The target was the replicative helicase inhibitor G39P N-terminal domain-containing protein.

Target sequence: MITRSDALDIMTAVIAAHPRTAPRWHDDPDAARATADIWAKMFNRHNLAAPDILEAVIVRAADTPQTAPEPGELVAAARQIRQDRASREQGDRDQRALHEAKIDRKIANFAGNFGMEIDGPIR

Starting binder: MSKREREILRLSKELREELRRRVIEVLENNPDLSPSEQRELIKEEIRKTIHEYRDLFFEIQFDD

Folding the sequences together gives this model.
Amino acid sequence: MITRSDALDIMTAVIAAHPRTAPRWHDDPDAARATADIWAKMFNRHNLAAPDILEAVIVRAADTPQTAPEPGELVAAARQIRQDRASREQGDRDQRALHEAKIDRKIANFAGNFGMEIDGPIR
Amino acid sequence: MSKREREILRLSKELREELRRRVIEVLENNPDLSPSEQRELIKEEIRKTIHEYRDLFFEIQFDD
């Protein structure tokens, strides 16, 4: 289950990927705690795992670097990531290999190409 | 732009640069793993590194 700590980590990832457009949780620790509690409840209502949500932040930032995600966007993306994993375990390996290679590239670019490609509107 | 806003931009850049270094190290130390296995190690390294920087972004210590 998603804890407050997990939600704070996810919020940190959002700030790191979108430092100019993310909500200013850094200015108000009580608001950050309250938001983390709300996000944890929302993610848990959808039975989402923290690794899938973190991947959702990364993939979304690669696809849409200009603006920080709304929490509902993270829910939708994480549900898709979970579904893709379930389909991979049951379905057509060739089409999924191409999709997985694209996701692997997005994750590697998030971590390995900083300062060059994945920054928000100002870089 | 406020002093705190400039600090968040600096911390975001520093975190991304540190992630780059750590991810490169993961790949260099695990060349025999499959791309899927490397992906899972990279995701865990990203999670750990973000967790280490969390308190700097919020200027507080959060109880886990």
């Amino acid at each position: 289950m998603i804890t407050r700590s997990d939600a704070l980590d996810i919020m940190t990832a959002v700030i790191a990927a979108h430092p100019r457009t993310a909500p200013r949780w850094h200015d108000d620790p009580d608001a950050a705690r309250a938001t983390a509690d709300i996000w944890a409840k929302m993610f848990n209502r959808h039975n989402l795992a923290a690794p899938d949500i973190l991947e959702a932040v990364i993939v979304r930032a690669a696809d849409t670097p200009q603006t920080a995600p709304e929490p509902g966007e993270l829910v939708a993306a994480a549900r898709q990531i979970r579904q893709d994993r379930a389909s991979r375990e049951q379905g057509d390996r060739d089409q999924r290999a191409l999709h997985e290679a694209k996701i692997d590239r997005k994750i590697a670019n998030f971590a390995g190409n900083f300062g060059m490609e994945i920054d928000g509107p100002i870089r | 732009m406020s002093k705190r806003e400039r600090e968040i931009l600096r911390l975001s850049k520093e975190l991304r640069e540190e992630l780059r270094r750590r991810v490169i190290e993961v790949l260099e130390n695990n060349p025999d793993l499959s791309p899927s296995e490397q992906r899972e190690l990279i995701k865990e390294e990203i999670r750990k590194t973000i967790h280490e920087y969390r308190d700097l972004f919020f200027e507080i210590q959060f109880d886990d």

All structures and binding effects described here were computed, and none should be taken as an experimental measurement.

With Leu19Phe, His51Val, Arg54Trp and Ile60Phe, the binder was predicted to grip the target far worse than the starting design, which remained the template for further edits. No reliable pose emerged. Binder His51 and Arg54 had held target Asp9 through a hydrogen bond and a salt bridge, so replacing them probably left that carboxylate poorly satisfied. The bulkier side chains facing target Phe114 and Pro29 may also have contributed.

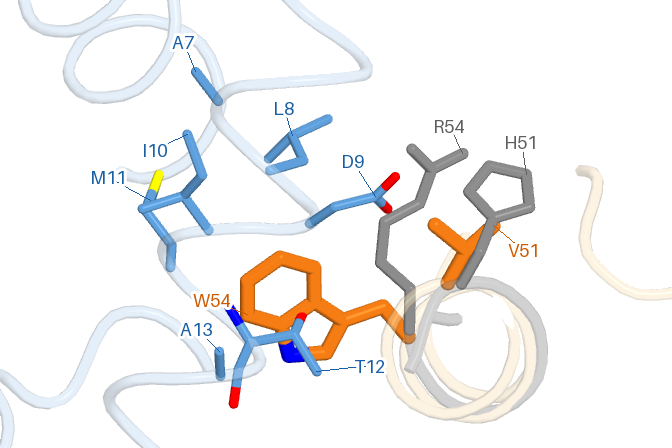
Arg54Trp and His51Val overlaid on the earlier pose near target Leu8 and Asp9, with old side chains gray, new ones orange and target residues blue. These views use one predicted model apiece and draw its polar contacts as dashes; some don't hold up in repeat predictions, and the text doesn't count them.

Bottom line on Ile50Lys and Ile60Gln: far poorer predicted binding, with no dependable placement. Binder Ile50 had rested against target Asp9, Thr12 and Ala13, and binder Ile60 against target Pro29. Burying a lysine plausibly cost more than any attraction to the aspartate could repay, although the edits were not separated.

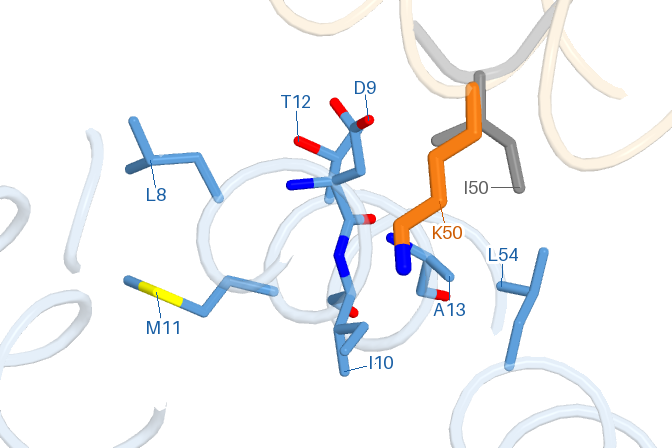
Ile50Lys overlaid on the earlier pose near target Asp9, Thr12 and Ala13.

Note on Asp64Asn: modelled binding stayed about level, and the edit was not kept. The binder's last residue lost its hydrogen bond to target Ser5, while binder Ser12 gained one to the backbone of target Ile15. The terminal contact appeared dispensable.

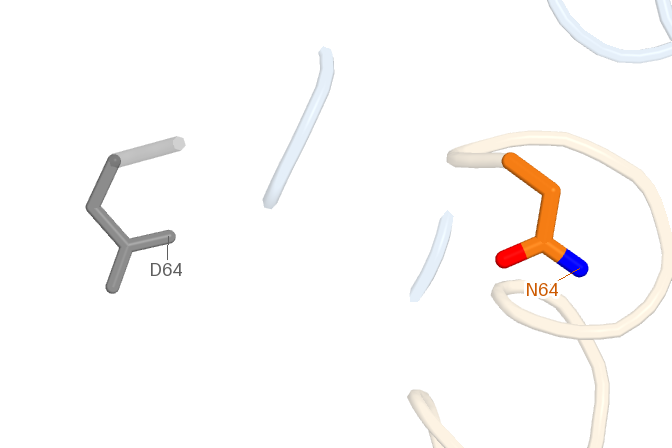
Asp64Asn, with the old binder overlaid on the new pose.

After Phe57Ala, the predicted affinity was far lower, and the pose became uncertain. The binder's ring had covered target Thr12 and Ile15. Alanine suits a helix, but its methyl group cannot fill the same space, which suggested that this nonpolar contact was a main support of the interface.

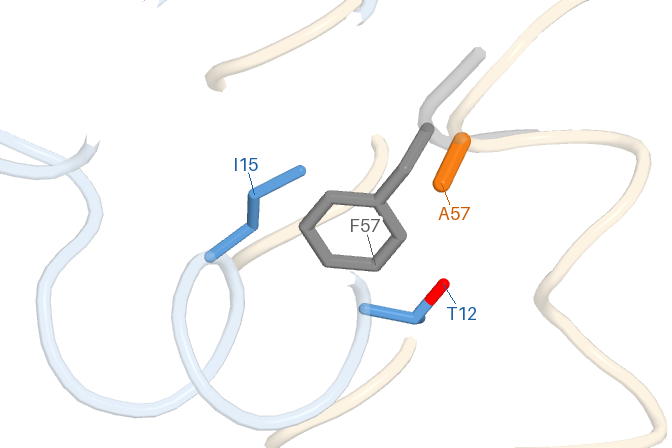
Phe57Ala beside target Thr12 and Ile15.

With Lys43His, Ile50Val, Phe57Gln and Asp64Ser, the modelled grip was far weaker, and the variant could not be placed reliably. It gave up the lysine paired with target Glu55, shortened the side chain over target Ala13, and put an amide where a ring had met target Ile15. Losing binder Phe57 might have sufficed, given the alanine result.

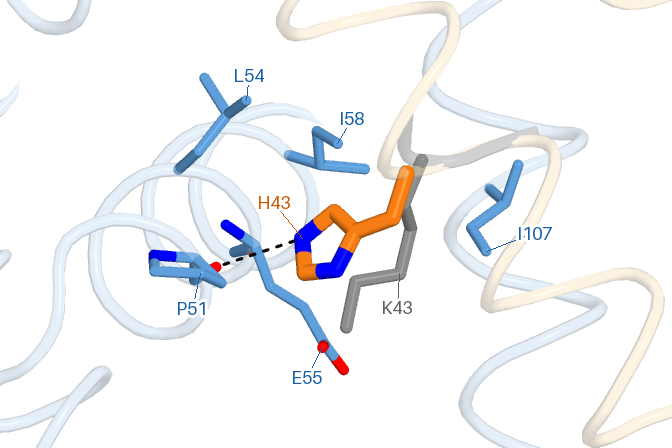
Lys43His near target Glu55 and Ile107.

Bottom line on Met1Asp, Ile8Asn, Ile60Val and Asp64Tyr: poorer computed binding. Binder Asn8 hydrogen-bonded to target His26 where isoleucine had lain against it. Binder Val60 still met target Pro29, and binder Tyr64 touched target Ser5 without the earlier hydrogen bond. Reduced nonpolar coverage at binder positions 8 and 60 was one possible cause.

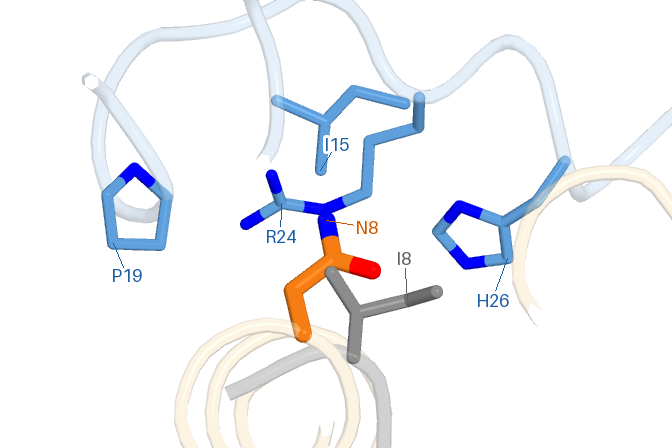
Ile8Asn near target Pro19, Arg24 and His26.

Note on Phe58Gln: predicted binding fell sharply, leaving no trustworthy pose. Binder Phe58 had sat among target Leu8, Ile15, Trp25 and Ala32. These hydrophobic surroundings probably offered a polar amide little in return for shedding its water.

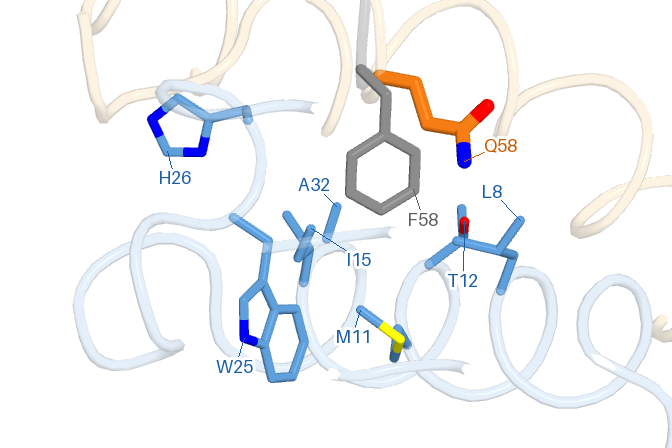
Phe58Gln overlaid on the earlier pose among target Leu8, Ile15, Trp25 and Ala32.

After Glu5Tyr, Glu14Gln, Arg47Phe and Gln61Ile, the predicted affinity was far higher, and this variant became the template. Binder Tyr5 lay against target His26, replacing a salt bridge to target Arg24. Binder Phe47 spread across target Pro51, Leu54 and Glu55, where arginine had met only the leucine. Binder Ile61 newly reached target Trp25 and His26, while position 14 stayed out of contact. The pose shifted, drawing binder Phe58 away from target Ile15, Trp25 and Ala32. Added nonpolar contact probably helped, but no single edit could be credited.

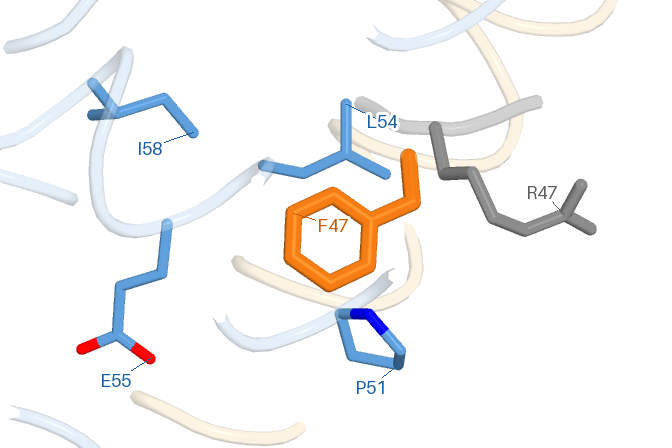
Arg47Phe beside target Pro51, Leu54, Glu55 and Ile58.

With Phe58Ile, the binder was expected to grip far worse than the new template, and its placement was unresolved. In the shifted pose the ring had contacted target Leu8 and Met11. Since isoleucine is also nonpolar, the site seemed to need phenylalanine's reach or flat shape as well as its hydrophobicity.

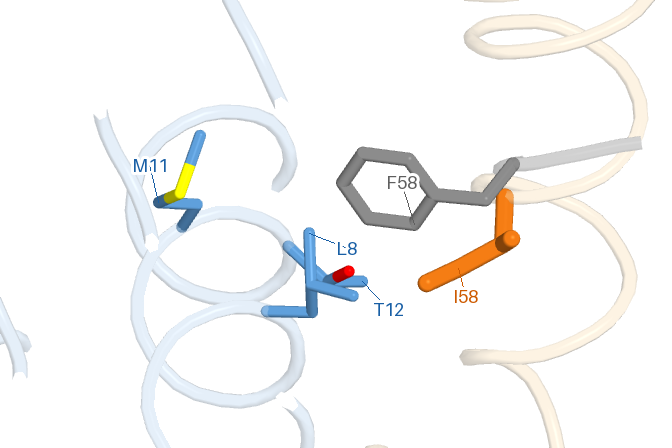
Phe58Ile near target Leu8, Met11 and Thr12.

Bottom line on Lys43Arg and Ile50Thr: much poorer modelled binding. Binder Arg43 kept the salt bridge to target Glu55 and added one to target Asp52, but left target Ile107 and approached the positive charge of target Arg85. Binder Thr50 retained target Thr12 and Ala13 but lost target Asp9. Repulsion and thinner nonpolar packing may have outweighed the added ion pair.

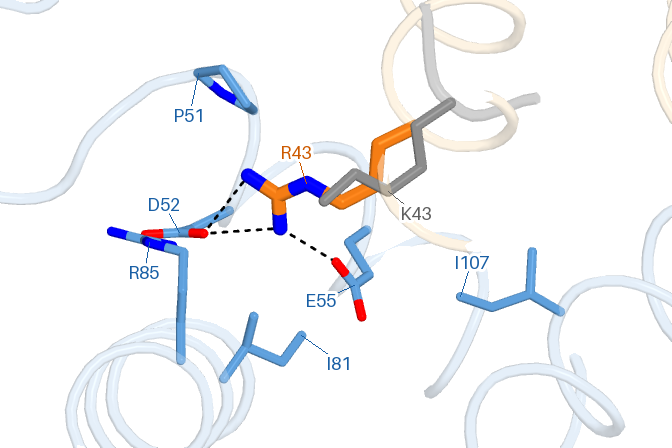
Lys43Arg among target Asp52, Glu55, Arg85 and Ile107.

Note on Tyr5Asp, Pro35Glu, Phe47His and Phe62Asp: predicted binding went down. In a shifted pose, binder Asp5 paired with target Arg24 and binder His47 hydrogen-bonded to target Asp9. However, binder Asp62 abandoned the ring's contacts with target Pro29, Ala32 and Arg33, binder Glu35 sat near the like-charged target Glu100, and binder Arg39 lost target Asp104. The new polar bonds apparently could not compensate.

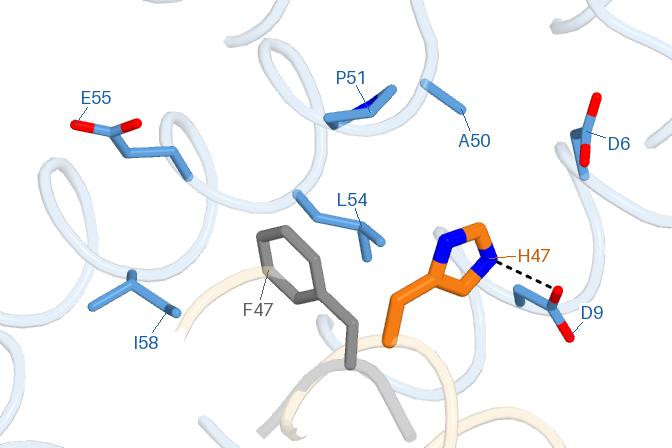
Phe47His near target Asp9, Pro51 and Leu54.

After Tyr5Glu, Phe47Tyr, Ile50Met and Arg54Gln, the computed affinity was far lower, with no credible pose. Neutral glutamine could not reproduce the salt bridge from binder Arg54 to target Asp9, and methionine changed the shape presented to target Thr12 and Ala13. Either could have mattered, as could the edits facing target His26 and Leu54.

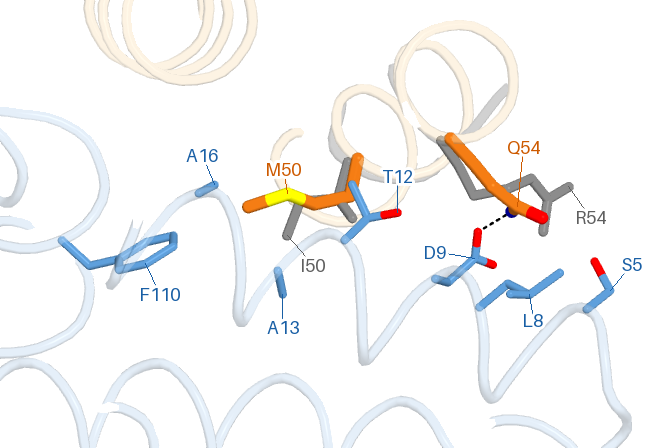
Arg54Gln and Ile50Met near target Ser5, Asp9, Thr12 and Ala13.

With Arg54Leu alone, the predicted grip was far weaker, and no binding arrangement was convincing. The arginine had hydrogen-bonded to the side chain and backbone of target Ser5, paired with target Asp9, and lain along target Leu8 and Thr12. Leucine offered only hydrocarbon, so the charged tip seemed important, consistent with the tryptophan and glutamine variants.

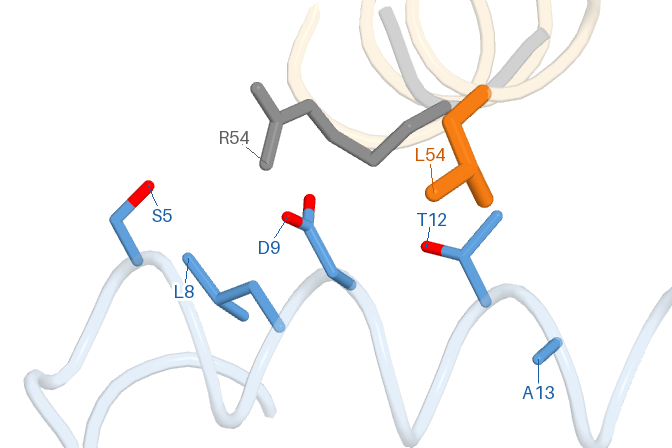
Arg54Leu beside target Ser5, Leu8, Asp9 and Thr12.

Bottom line on Arg20Trp: far poorer predicted binding. Binder Arg20 had no persistent contact in the template, whereas tryptophan reached target Ala111. Elsewhere, binder Arg39 lost its salt bridge to target Glu55 and binder Lys43 left target Ile107. The bulky ring may have disturbed the neighboring fit, though the contacts did not clearly explain so large a drop.

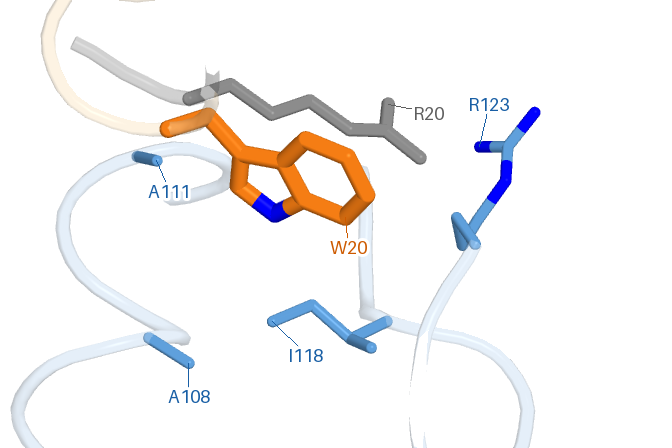
Arg20Trp near target Ala108, Ala111 and Ile118.

Note on Leu19Ile and Phe47Arg: modelled binding went up, and both edits entered the template. Binder Ile19 reached target Phe114, which leucine had no longer touched steadily, and binder Arg16 gained a hydrogen bond to the backbone of target Ala16. Binder Arg47 met only target Leu54, giving up target Pro51 and Glu55. The contacts pointed toward position 19, but this variant alone could not assign the gain.

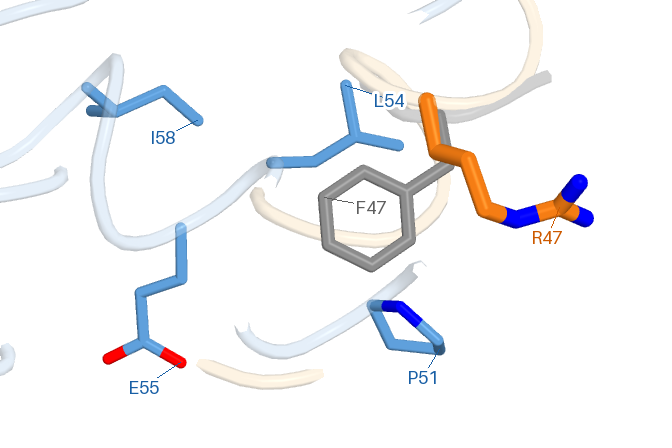
Phe47Arg beside target Pro51, Leu54, Glu55 and Ile58.

After Arg16Ile and Glu17Tyr, the expected affinity was far lower. Binder Ile16 still touched target Ala16 and Phe114 and added target Gly115 and Ile118, while binder Tyr17 reached target Ile122. The arginine's hydrogen bond to the target backbone disappeared, however. That loss may have mattered, but the otherwise broader contacts left the result largely unexplained.

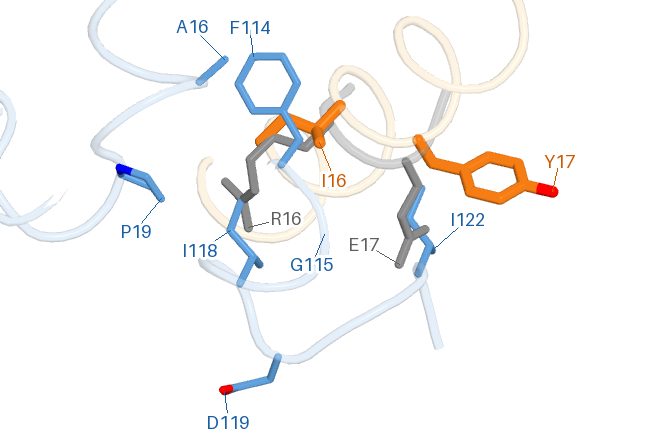
Arg16Ile and Glu17Tyr near target Ala16, Phe114, Ile118 and Ile122.

With Tyr5Asp, Arg47His, Phe58Leu and Phe62Asp, the binder was predicted to hold the target far less well. The pose shifted, and binder Asp5 and His47 again engaged target Arg24 and Asp9, respectively. Binder Leu58 lost target Met11, binder Ile61 lost target Trp25, and binder Asp62 made no lasting contact. Erosion of the binder's hydrophobic C-terminal patch was a likely cause.

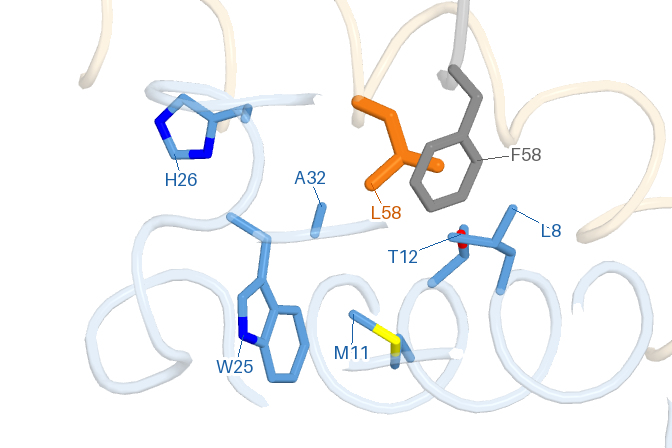
Phe58Leu near target Leu8, Met11 and Trp25.

Bottom line on Leu9Val and Arg39Ala: much poorer computed binding. Binder Val9 fell short of target Pro19. Binder Ala39 still touched target Asp104, but lacked the arginine's salt bridges to target Glu55 and Asp104 and its contacts with target Ile103 and Ile107. That acidic patch with a nonpolar rim probably favored a long, positive side chain, although either truncation could have hurt.

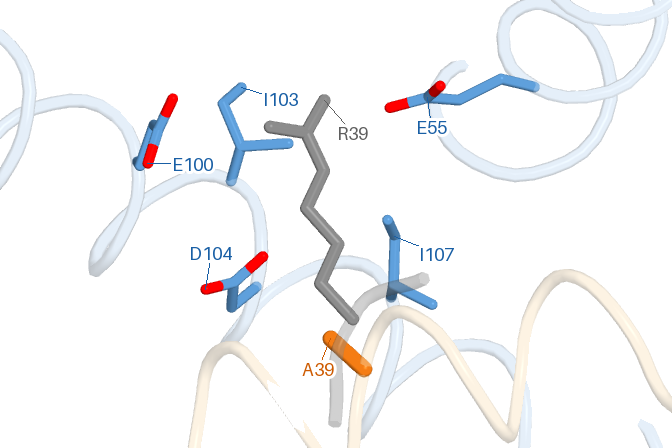
Arg39Ala among target Glu55, Glu100, Ile103, Asp104 and Ile107.

Note on Arg47Phe: predicted binding rose, and the edit joined the template. The ring covered target Pro51, Leu54, Glu55 and Ile58, where arginine had reached only the leucine, and binder Arg54 settled against target Asp9. This largely nonpolar surface apparently suited an aromatic side chain. The result also implied that the earlier paired gain had come from Leu19Ile, despite Phe47Arg.

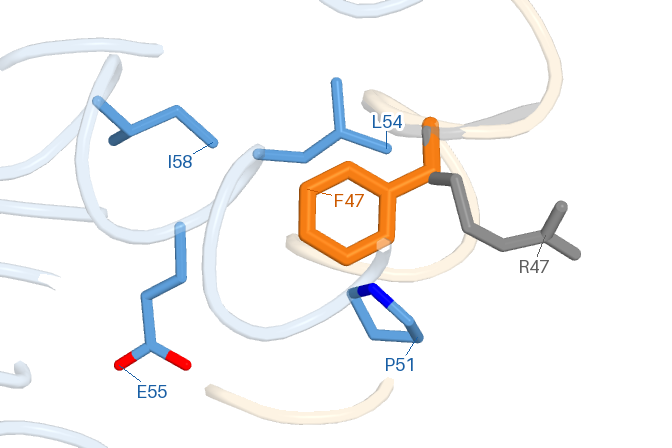
Arg47Phe near target Pro51, Leu54, Glu55 and Ile58.

This last variant ranked best overall and was predicted to bind far better than the start, with a confidently modelled interface. It carried Glu5Tyr, Glu14Gln, Leu19Ile, Arg47Phe and Gln61Ile.

Final binder: MSKRYREILRLSKQLREEIRRRVIEVLENNPDLSPSEQRELIKEEIFKTIHEYRDLFFEIIFDD

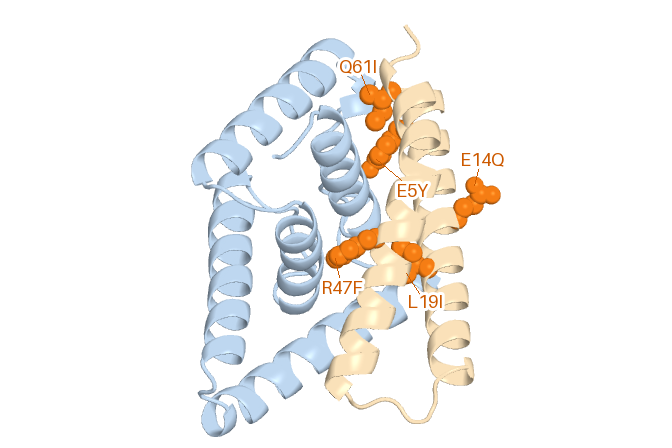
The whole final complex, with the target pale blue, the binder pale orange and side chains that differ from the start shown as orange spheres.

The predictions favored a binder anchored by its second helix. Single edits gave the clearest support to arginine at position 54 for target Ser5 and Asp9, and to phenylalanine at 47 for the surface around target Leu54, at 57 for target Thr12 and Ile15, and at 58 for target Leu8 and Met11. On the first helix, isoleucine was preferred to leucine at 19, facing target Phe114.

Grouped edits gave more tentative support to binder Arg39 and Lys43 near the target's acidic residues, binder Ile50 over target Thr12 and Ala13, and binder Arg16 beside target Ala16. They also favored aromatic or hydrophobic side chains at binder positions 5, 9, 61 and 62, along the target stretch from Pro19 to Arg33. Binder position 64 appeared tolerant. The predictions disfavored shrinking the rings at 57 and 58, placing tryptophan at 20, and trading nonpolar coverage for polar groups, even when new hydrogen bonds or salt bridges formed.